Engineer: The target is an N-acetyltransferase domain-containing protein from Rhodobacterales: MTINNLESESKKLALIHSLCFEKHPPPYSENTIQGFLKDKNYHLVKEEEKGFALARVIENVSELITLAVVPEFRRSGIANKLLCELIEKIKILGANQFTLEVAENNTPAINLYRKFNFQSLHRRKNYFSNKQDCLDAIVFIKLL

The starting design is a 72-residue minibinder: MKKEELKKIKEAFEIVQELLNEYYDKIKEIKKSEDANSEKGQKQLKKFQRIYYILMQLAVKYFLKIQKLKKQ

The two are predicted to dock like this:
């Protein structure tokens, strides 16, 4: 991937991410995404202009970094497709563990991950909250 | 006998889960600190990240053991 293609791709993905996320997590900057795309341990799957997913794979261990689907295309199966494609990709790369982190109040994402046989491994306390509330995160694991 | 073994493994798993939270917080604090980009801060960050990785693998081992003991 050339430097100009990398910058163009990073802009597109950052825009998609910003349409999906505000606080938990905050949107990734263009520079952050560019860093992911330069790093050989990060792996991208995408559905042109509709969504993308990123995973980090180091040896047998993988982590979902983000799964973003543009709101207008939610409920169209794109999140399922992206997650299926990503899982197949990281299995080929040798991953046998796939973890992710999700806010406890993100019911749609939790339902999706349980459909893909992710199971709760532990709970991270006092994640991101406004000044009035503490919000936990659930760490899920899928064995590949 | 199976109940007692499961109880002991669940207790160990809970300890590992608390250690995971502790080291996650240590990593967050370094990343927020003024020392985040210093040589000293980066060395400490790598140490805590390695410990966190080891704890995660231990958590997975206990998780698997608990699942096996729940199955007949």
């Amino acid at each position: 991937m050339t430097i100009n293609n990398l910058e163009s791709e990073s802009k597109k993905l950052a825009l998609i991410h910003s349409l999906c996320f505000e606080k938990h997590p905050p949107p990734y900057s263009e520079n952050t995404i560019q860093g992911f795309l330069k790093d050989k341990n990060y792996h991208l799957v995408k559905e042109e202009e509709k969504g993308f997913a990123l995973a980090r794979v180091i040896e047998n261990v993988s982590e979902l970094i983000t799964l973003a689907v543009v709101p207008e295309f939610r409920r169209s199966g794109i999140a399922n497709k992206l997650l299926c494609e990503l899982i197949e990709k990281i299995k080929i790369l040798g991953a046998n563990q796939f973890t992710l982190e999700v806010a406890e109040n993100n019911t749609p994402a939790i339902n999706l991950y349980r459909k893909f046989n992710f199971q709760s491994l532990h709970r991270r306390k006092n994640y991101f909250s406004n000044k009035q509330d503490c919000l936990d995160a659930i760490v899920f694991i899928k064995l590949l | 006998m199976k109940k007692e073994e499961l109880k002991k493994i669940k207790e160990a798993f809970e300890i590992v889960q608390e250690l995971l939270n502790e080291y996650y917080d240590k990593i967050k604090e370094i990343k927020k600190s003024e020392d985040a980009n210093s040589e000293k801060g980066q060395k400490q960050l790598k140490k805590f990240q390695r410990i966190y990785y080891i704890l995660m693998q231990l958590a997975v081992k206990y998780f698997l053991k608990i699942q096996k003991l729940k199955k007949q």

Where does it sit?

Analyst: Two of its helices lie against the target's strands and nearby loops. Helix 1 runs along target Leu121 to Arg124 and reaches Tyr127. Helix 2 also meets Leu121 and Arg124, along with target Val61, Gln97, Gln119, Ile141 and Leu143. All structures and all verdicts on binding here are computed, not measured.

Engineer: What does changing the binder's asparagine 21 to serine do?

Analyst: It is predicted to destabilize the complex. Asn21, on helix 1, hydrogen-bonds to the backbone of target Arg123. Serine may be too short to do so, but the mutant's placement is too uncertain to tell. The starting design remains the current lead.

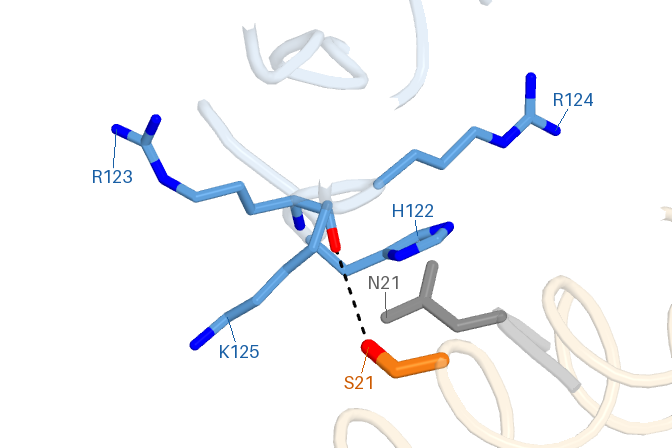
Asparagine 21 to serine near target His122, Arg123, Arg124 and Lys125, with the old side chain gray, the new one orange and the target blue. Only one of the repeated predictions is pictured each time, with dashes for its possible hydrogen bonds; the text follows the consensus of the predictions, so the two can differ.

Engineer: And lysine 32 to alanine, further along helix 1?

Analyst: That is predicted to be harmless. Neither side chain makes a lasting contact with the target, so there is probably little to lose or gain. Lys32 stays.

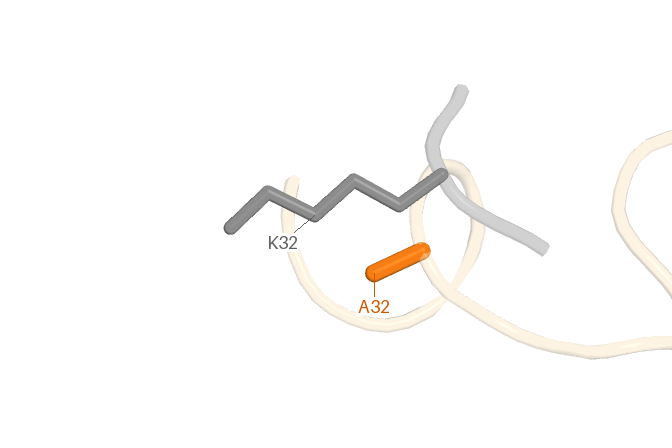
Lysine 32 to alanine, with no target residue close enough to draw.

Engineer: What about leucine 20 to histidine?

Analyst: The mutant ranks lower. Leu20, on helix 1, rests against target His122, whereas histidine hydrogen-bonds to it, and binder Asn21 gains a bond to target Arg124. Polar groups must shed water to pair up, so these bonds may not repay the lost nonpolar packing. Leucine stays.

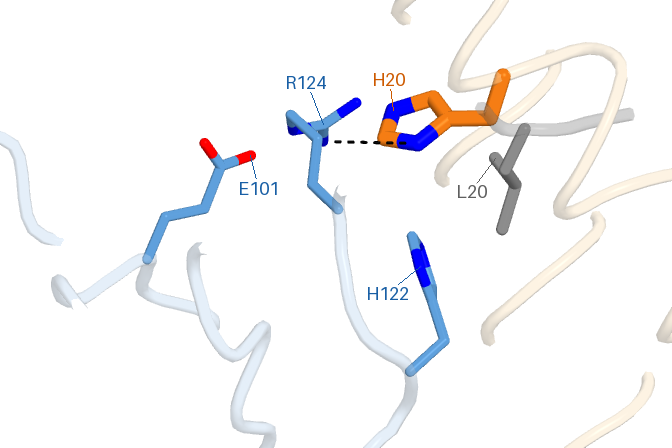
Leucine 20 to histidine near target Glu101, His122 and Arg124.

Engineer: How does tyrosine 24 to threonine fare, together with lysine 46 to alanine?

Analyst: The pair is predicted to stabilize the complex and becomes the current lead. Tyr24, on helix 1, lies against target Arg124 and Tyr127. The smaller threonine gives up Tyr127 but keeps the Arg124 packing and adds a hydrogen bond to it. Binder Asn21 also settles against target Lys125, and binder Met56 against target Val139. Position 46, on helix 2, has no steady contact either way. Threonine is the likelier cause, though the edits are not separated.

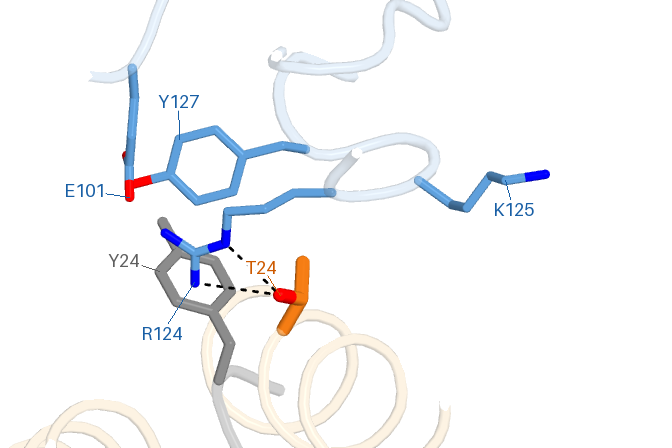
Tyrosine 24 to threonine near target Glu101, Arg124, Lys125 and Tyr127.

Engineer: On helix 2, what happens with phenylalanine 63 to glutamine?

Analyst: It is predicted to be very harmful. The Phe63 ring covers target Gln119, Leu121 and Ile141. Glutamine trades that for a hydrogen bond to the backbone of target Ser120, and binder Val60 loses Ile141. New contacts from binder Tyr52 and Ala59 do not compensate, which suggests this largely greasy patch needs a broad nonpolar cover. Phe63 stays.

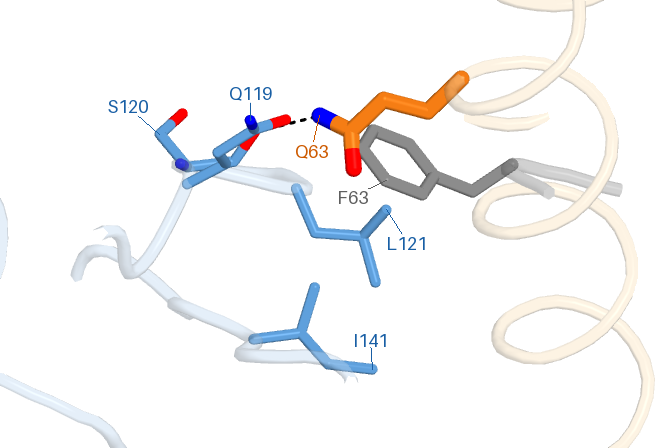
Phenylalanine 63 to glutamine near target Gln119, Ser120, Leu121 and Ile141.

Engineer: And phenylalanine 63 to tyrosine?

Analyst: This mutant ranks about level with the current lead, which is unchanged. Tyrosine keeps only the packing on target Leu121. Set beside glutamine, that points to an aromatic ring on Leu121 as the important feature.

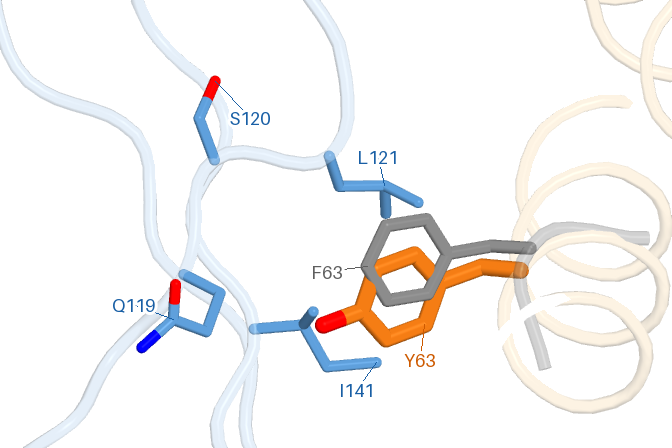
Phenylalanine 63 to tyrosine near target Gln119, Ser120, Leu121 and Ile141.

Engineer: What does tyrosine 52 to histidine do?

Analyst: It is predicted to be harmless, without displacing the current lead. Tyr52, on helix 2, both packs against and hydrogen-bonds to target Arg124. Histidine keeps just the bond, which may be the part that matters. Meanwhile binder Asn21 shifts from target Lys125 to His122, and binder Met56 leaves target Val139.

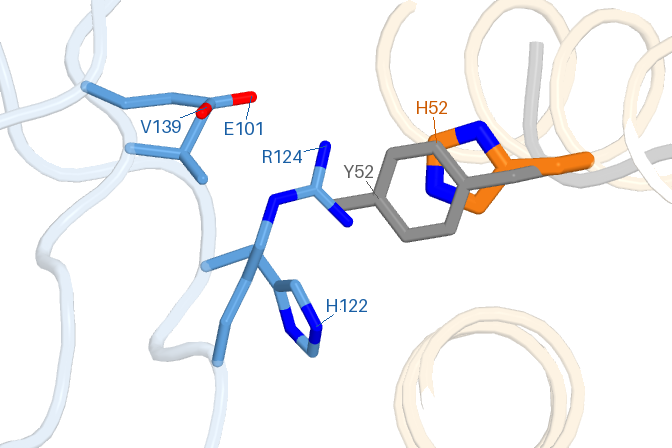
Tyrosine 52 to histidine near target Glu101, His122, Arg124 and Val139.

Engineer: On helix 1, how about glutamine 17 to serine?

Analyst: The prediction is a strongly destabilized complex. Gln17 hydrogen-bonds to the backbone of target Leu121 and lies against His122, while serine only grazes His122. A strand's backbone offers fixed bonding partners, and serine apparently lacks the reach. Gln17 stays.

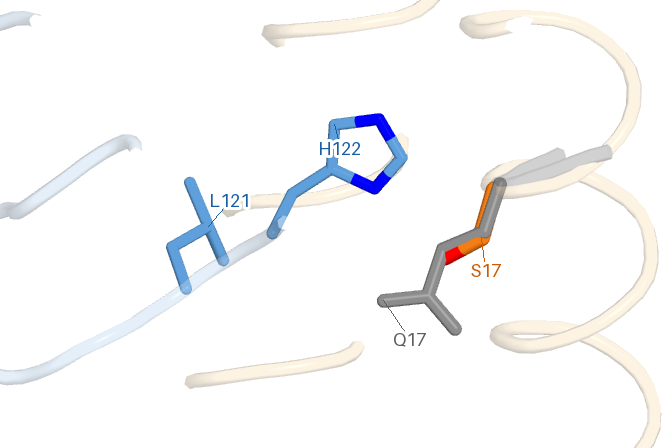
Glutamine 17 to serine near target Leu121 and His122.

Engineer: And phenylalanine 13 to glutamate, a turn earlier?

Analyst: It ranks far lower. Phe13 packs against target Leu121, and glutamate holds no steady contact. A charged group is a poor partner for leucine, and a new bond from binder Gln17 to target His122 does not make up for it. Phe13 stays.

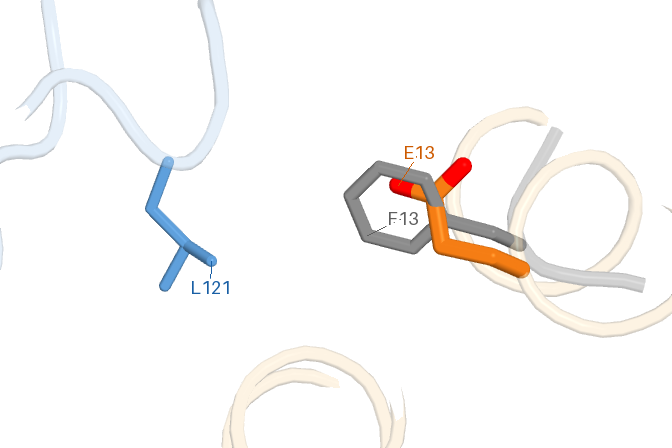
Phenylalanine 13 to glutamate near target Leu121.

Engineer: What about threonine 24 to valine with isoleucine 27 to valine?

Analyst: Together they are predicted to be very harmful, and neither is kept. Val24 packs against target Arg124 and Tyr127 but has no hydroxyl to bond with the arginine. Position 27 loses its faint touch on Arg124, and binder Met56 leaves target Val139. The missing hydroxyl is a plausible cause, but the edit at 27 may share the blame.

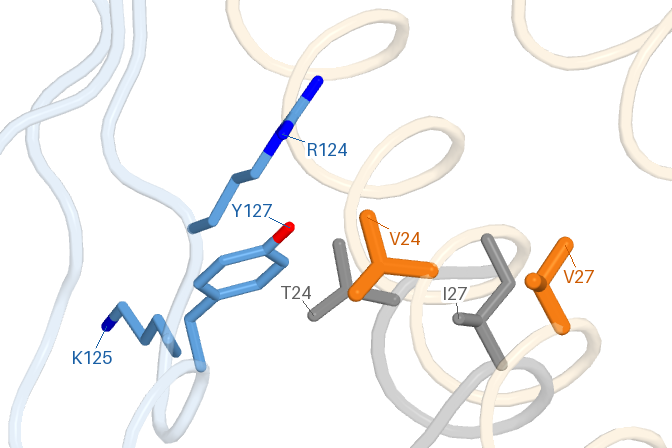
Threonine 24 to valine and isoleucine 27 to valine near target Arg124, Lys125 and Tyr127.

Engineer: And threonine 24 to aspartate with glutamine 57 to methionine?

Analyst: The ranking hardly moves, so the current lead stands. Asp24 forms a salt bridge with target Arg124, and binder Lys28 bonds to the backbone of target Lys125. On helix 2, Met57 loses glutamine's hydrogen bond to target Gln97, and Met56 slips off target Val139. Gains and losses may cancel, or each may be small.

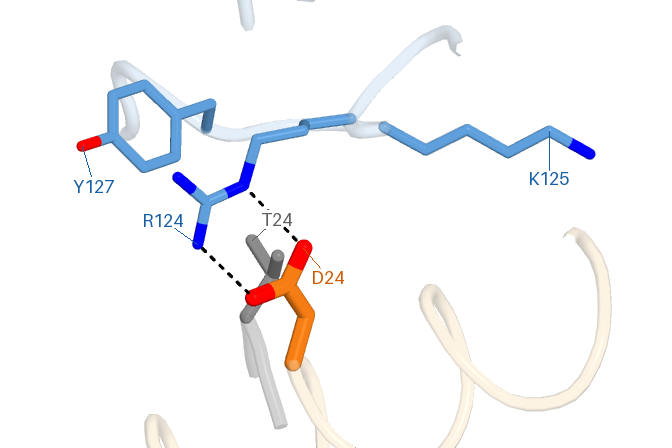
Threonine 24 to aspartate near target Arg124, Lys125 and Tyr127.

Engineer: What does leucine 64 to arginine do on helix 2?

Analyst: It is predicted to be helpful, and this mutant becomes the current lead. Leu64 packs against target Leu143. Arginine's long stem preserves that contact, while its tip hydrogen-bonds to the backbone and side chain of target Asn96. It seems to suit a spot where a nonpolar strand residue adjoins a polar loop. Binder Val60 also gains packing on target Gln97, and binder Tyr52 engages target His122.

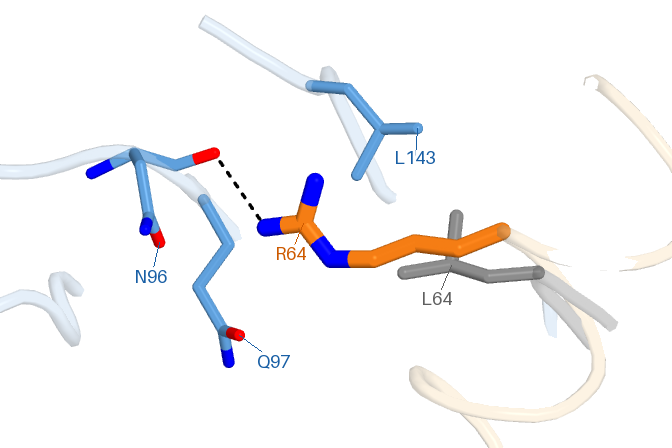
Leucine 64 to arginine near target Asn96, Gln97 and Leu143.

Engineer: How does tyrosine 52 to threonine fare?

Analyst: The mutant ranks lower and is dropped. Tyr52 now packs against and bonds to target His122 and Arg124, whereas threonine holds on to neither, probably because it is short and uncharged. Binder Asn21 and Thr24 gain contacts, but binder Lys28 and Met56 lose their packing on target Asn126 and Val139.

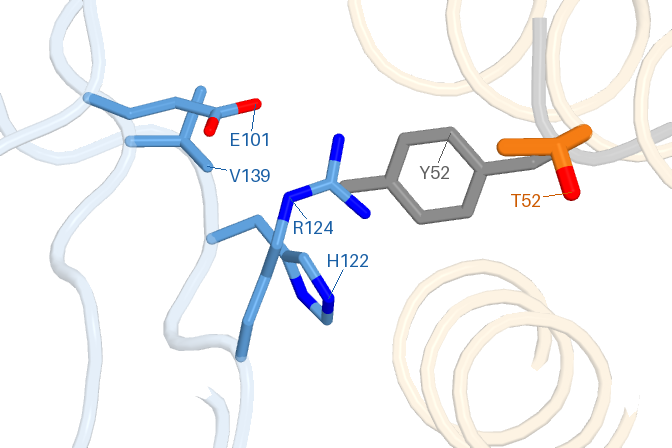
Tyrosine 52 to threonine near target Glu101, His122, Arg124 and Val139.

Engineer: And arginine 64 to proline?

Analyst: That is predicted to destabilize the complex severely. Proline loses the bonds to target Asn96 and only brushes Leu143. It also lacks the backbone NH a helix relies on, which may explain why binder Val60 and Phe63 lose packing nearby. Helix 1 gains contact with target Tyr127 but loses Asn21's bond to the Arg123 backbone. Arg64 stays.

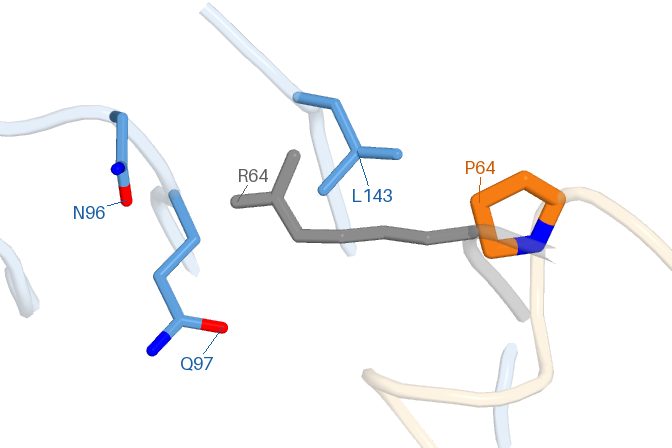
Arginine 64 to proline near target Asn96, Gln97 and Leu143.

Engineer: What about lysine 32 to proline with arginine 64 to glutamate?

Analyst: This combination ranks far lower and is not kept. Glu64 still lies against target Leu143 but makes no bonds to Asn96, and Pro32 loses a faint contact with target Ser129. Binder Gln17 stops packing on target His122, and binder Gln57 and Val60 lose Gln97. Proline may distort helix 1, so the damage cannot be assigned to glutamate alone.

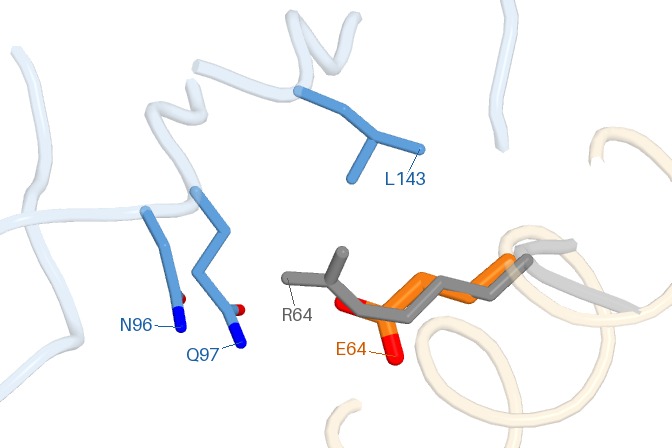
Arginine 64 to glutamate near target Asn96, Gln97 and Leu143.

Engineer: And arginine 64 to lysine with glutamine 67 to leucine?

Analyst: The pair is predicted to be harmful, so the current lead holds. Lysine keeps the charge and the packing on target Leu143, but not the bonds to Asn96. Position 67 only skims target Gln119 and Leu143 either way. Arginine's branched, hydrogen-bonding tip probably matters more than charge, though leucine could contribute to the drop.

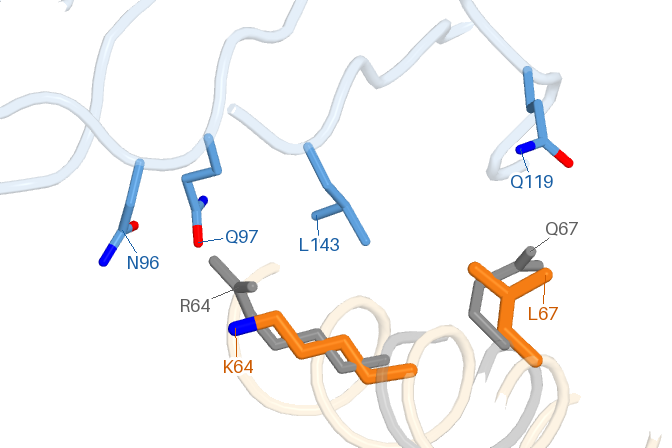
Arginine 64 to lysine and glutamine 67 to leucine near target Asn96, Gln97, Gln119 and Leu143.

Engineer: What happens with tyrosine 52 to aspartate?

Analyst: The mutant ranks higher and becomes the current lead. Aspartate replaces tyrosine's packing and hydrogen bonds at target His122 and Arg124 with a salt bridge to Arg124, while binder Met56 loses target Leu121. With histidine tolerated and threonine worse, the position appears to need a polar link to the arginine more than bulk, and an opposite charge suits it best.

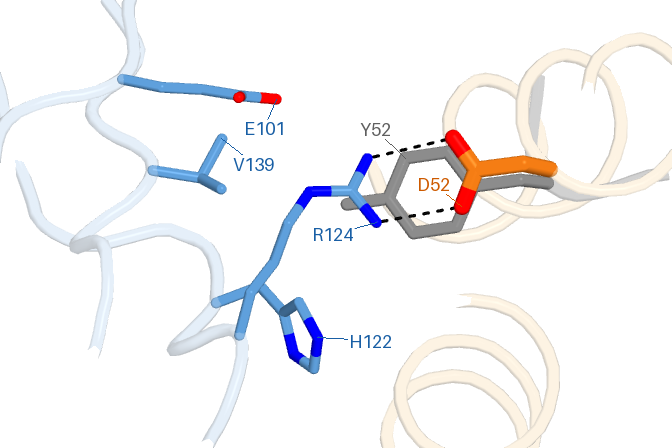
Tyrosine 52 to aspartate near target Glu101, His122, Arg124 and Val139.

Engineer: Which design is best overall?

Analyst: That mutant, which carries tyrosine 24 to threonine, lysine 46 to alanine, tyrosine 52 to aspartate and leucine 64 to arginine. It ranks far above the start, with a confidently predicted interface. Its sequence is: MKKEELKKIKEAFEIVQELLNEYTDKIKEIKKSEDANSEKGQKQLAKFQRIDYILMQLAVKYFRKIQKLKKQ

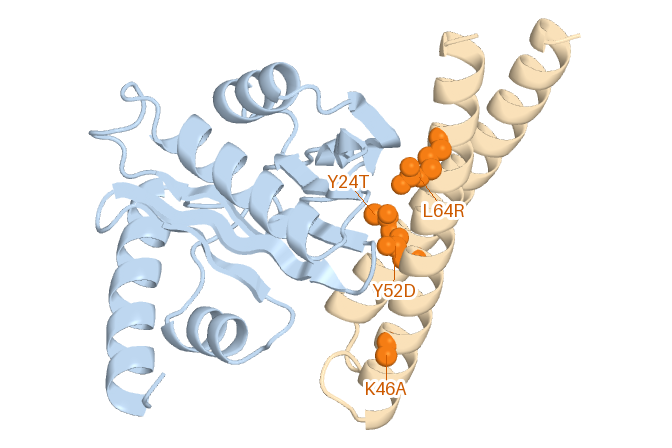
The final complex, with the target pale blue, the binder pale orange and side chains that differ from the start as orange spheres.

Engineer: So what does this target want from a binder?

Analyst: The predictions favor aromatic rings at binder positions 13 and 63 over target Leu121, and leucine at 20 against target His122. They favor Gln17 and Asn21, amides that reach the target's backbone. For target Arg124, they favor aspartate at 52 and, less certainly, a small polar residue such as threonine at 24. At 64 they prefer arginine, spanning target Leu143 and Asn96. Binder Lys28, Met56, Gln57 and Val60 add supporting contacts, though none is tested alone.

They argue against polar replacements for the nonpolar packing residues, shortening the amides to serine, leaving Arg124 without its polar partners, and proline in the helices. A new hydrogen bond is not predicted to be enough when it costs good nonpolar packing.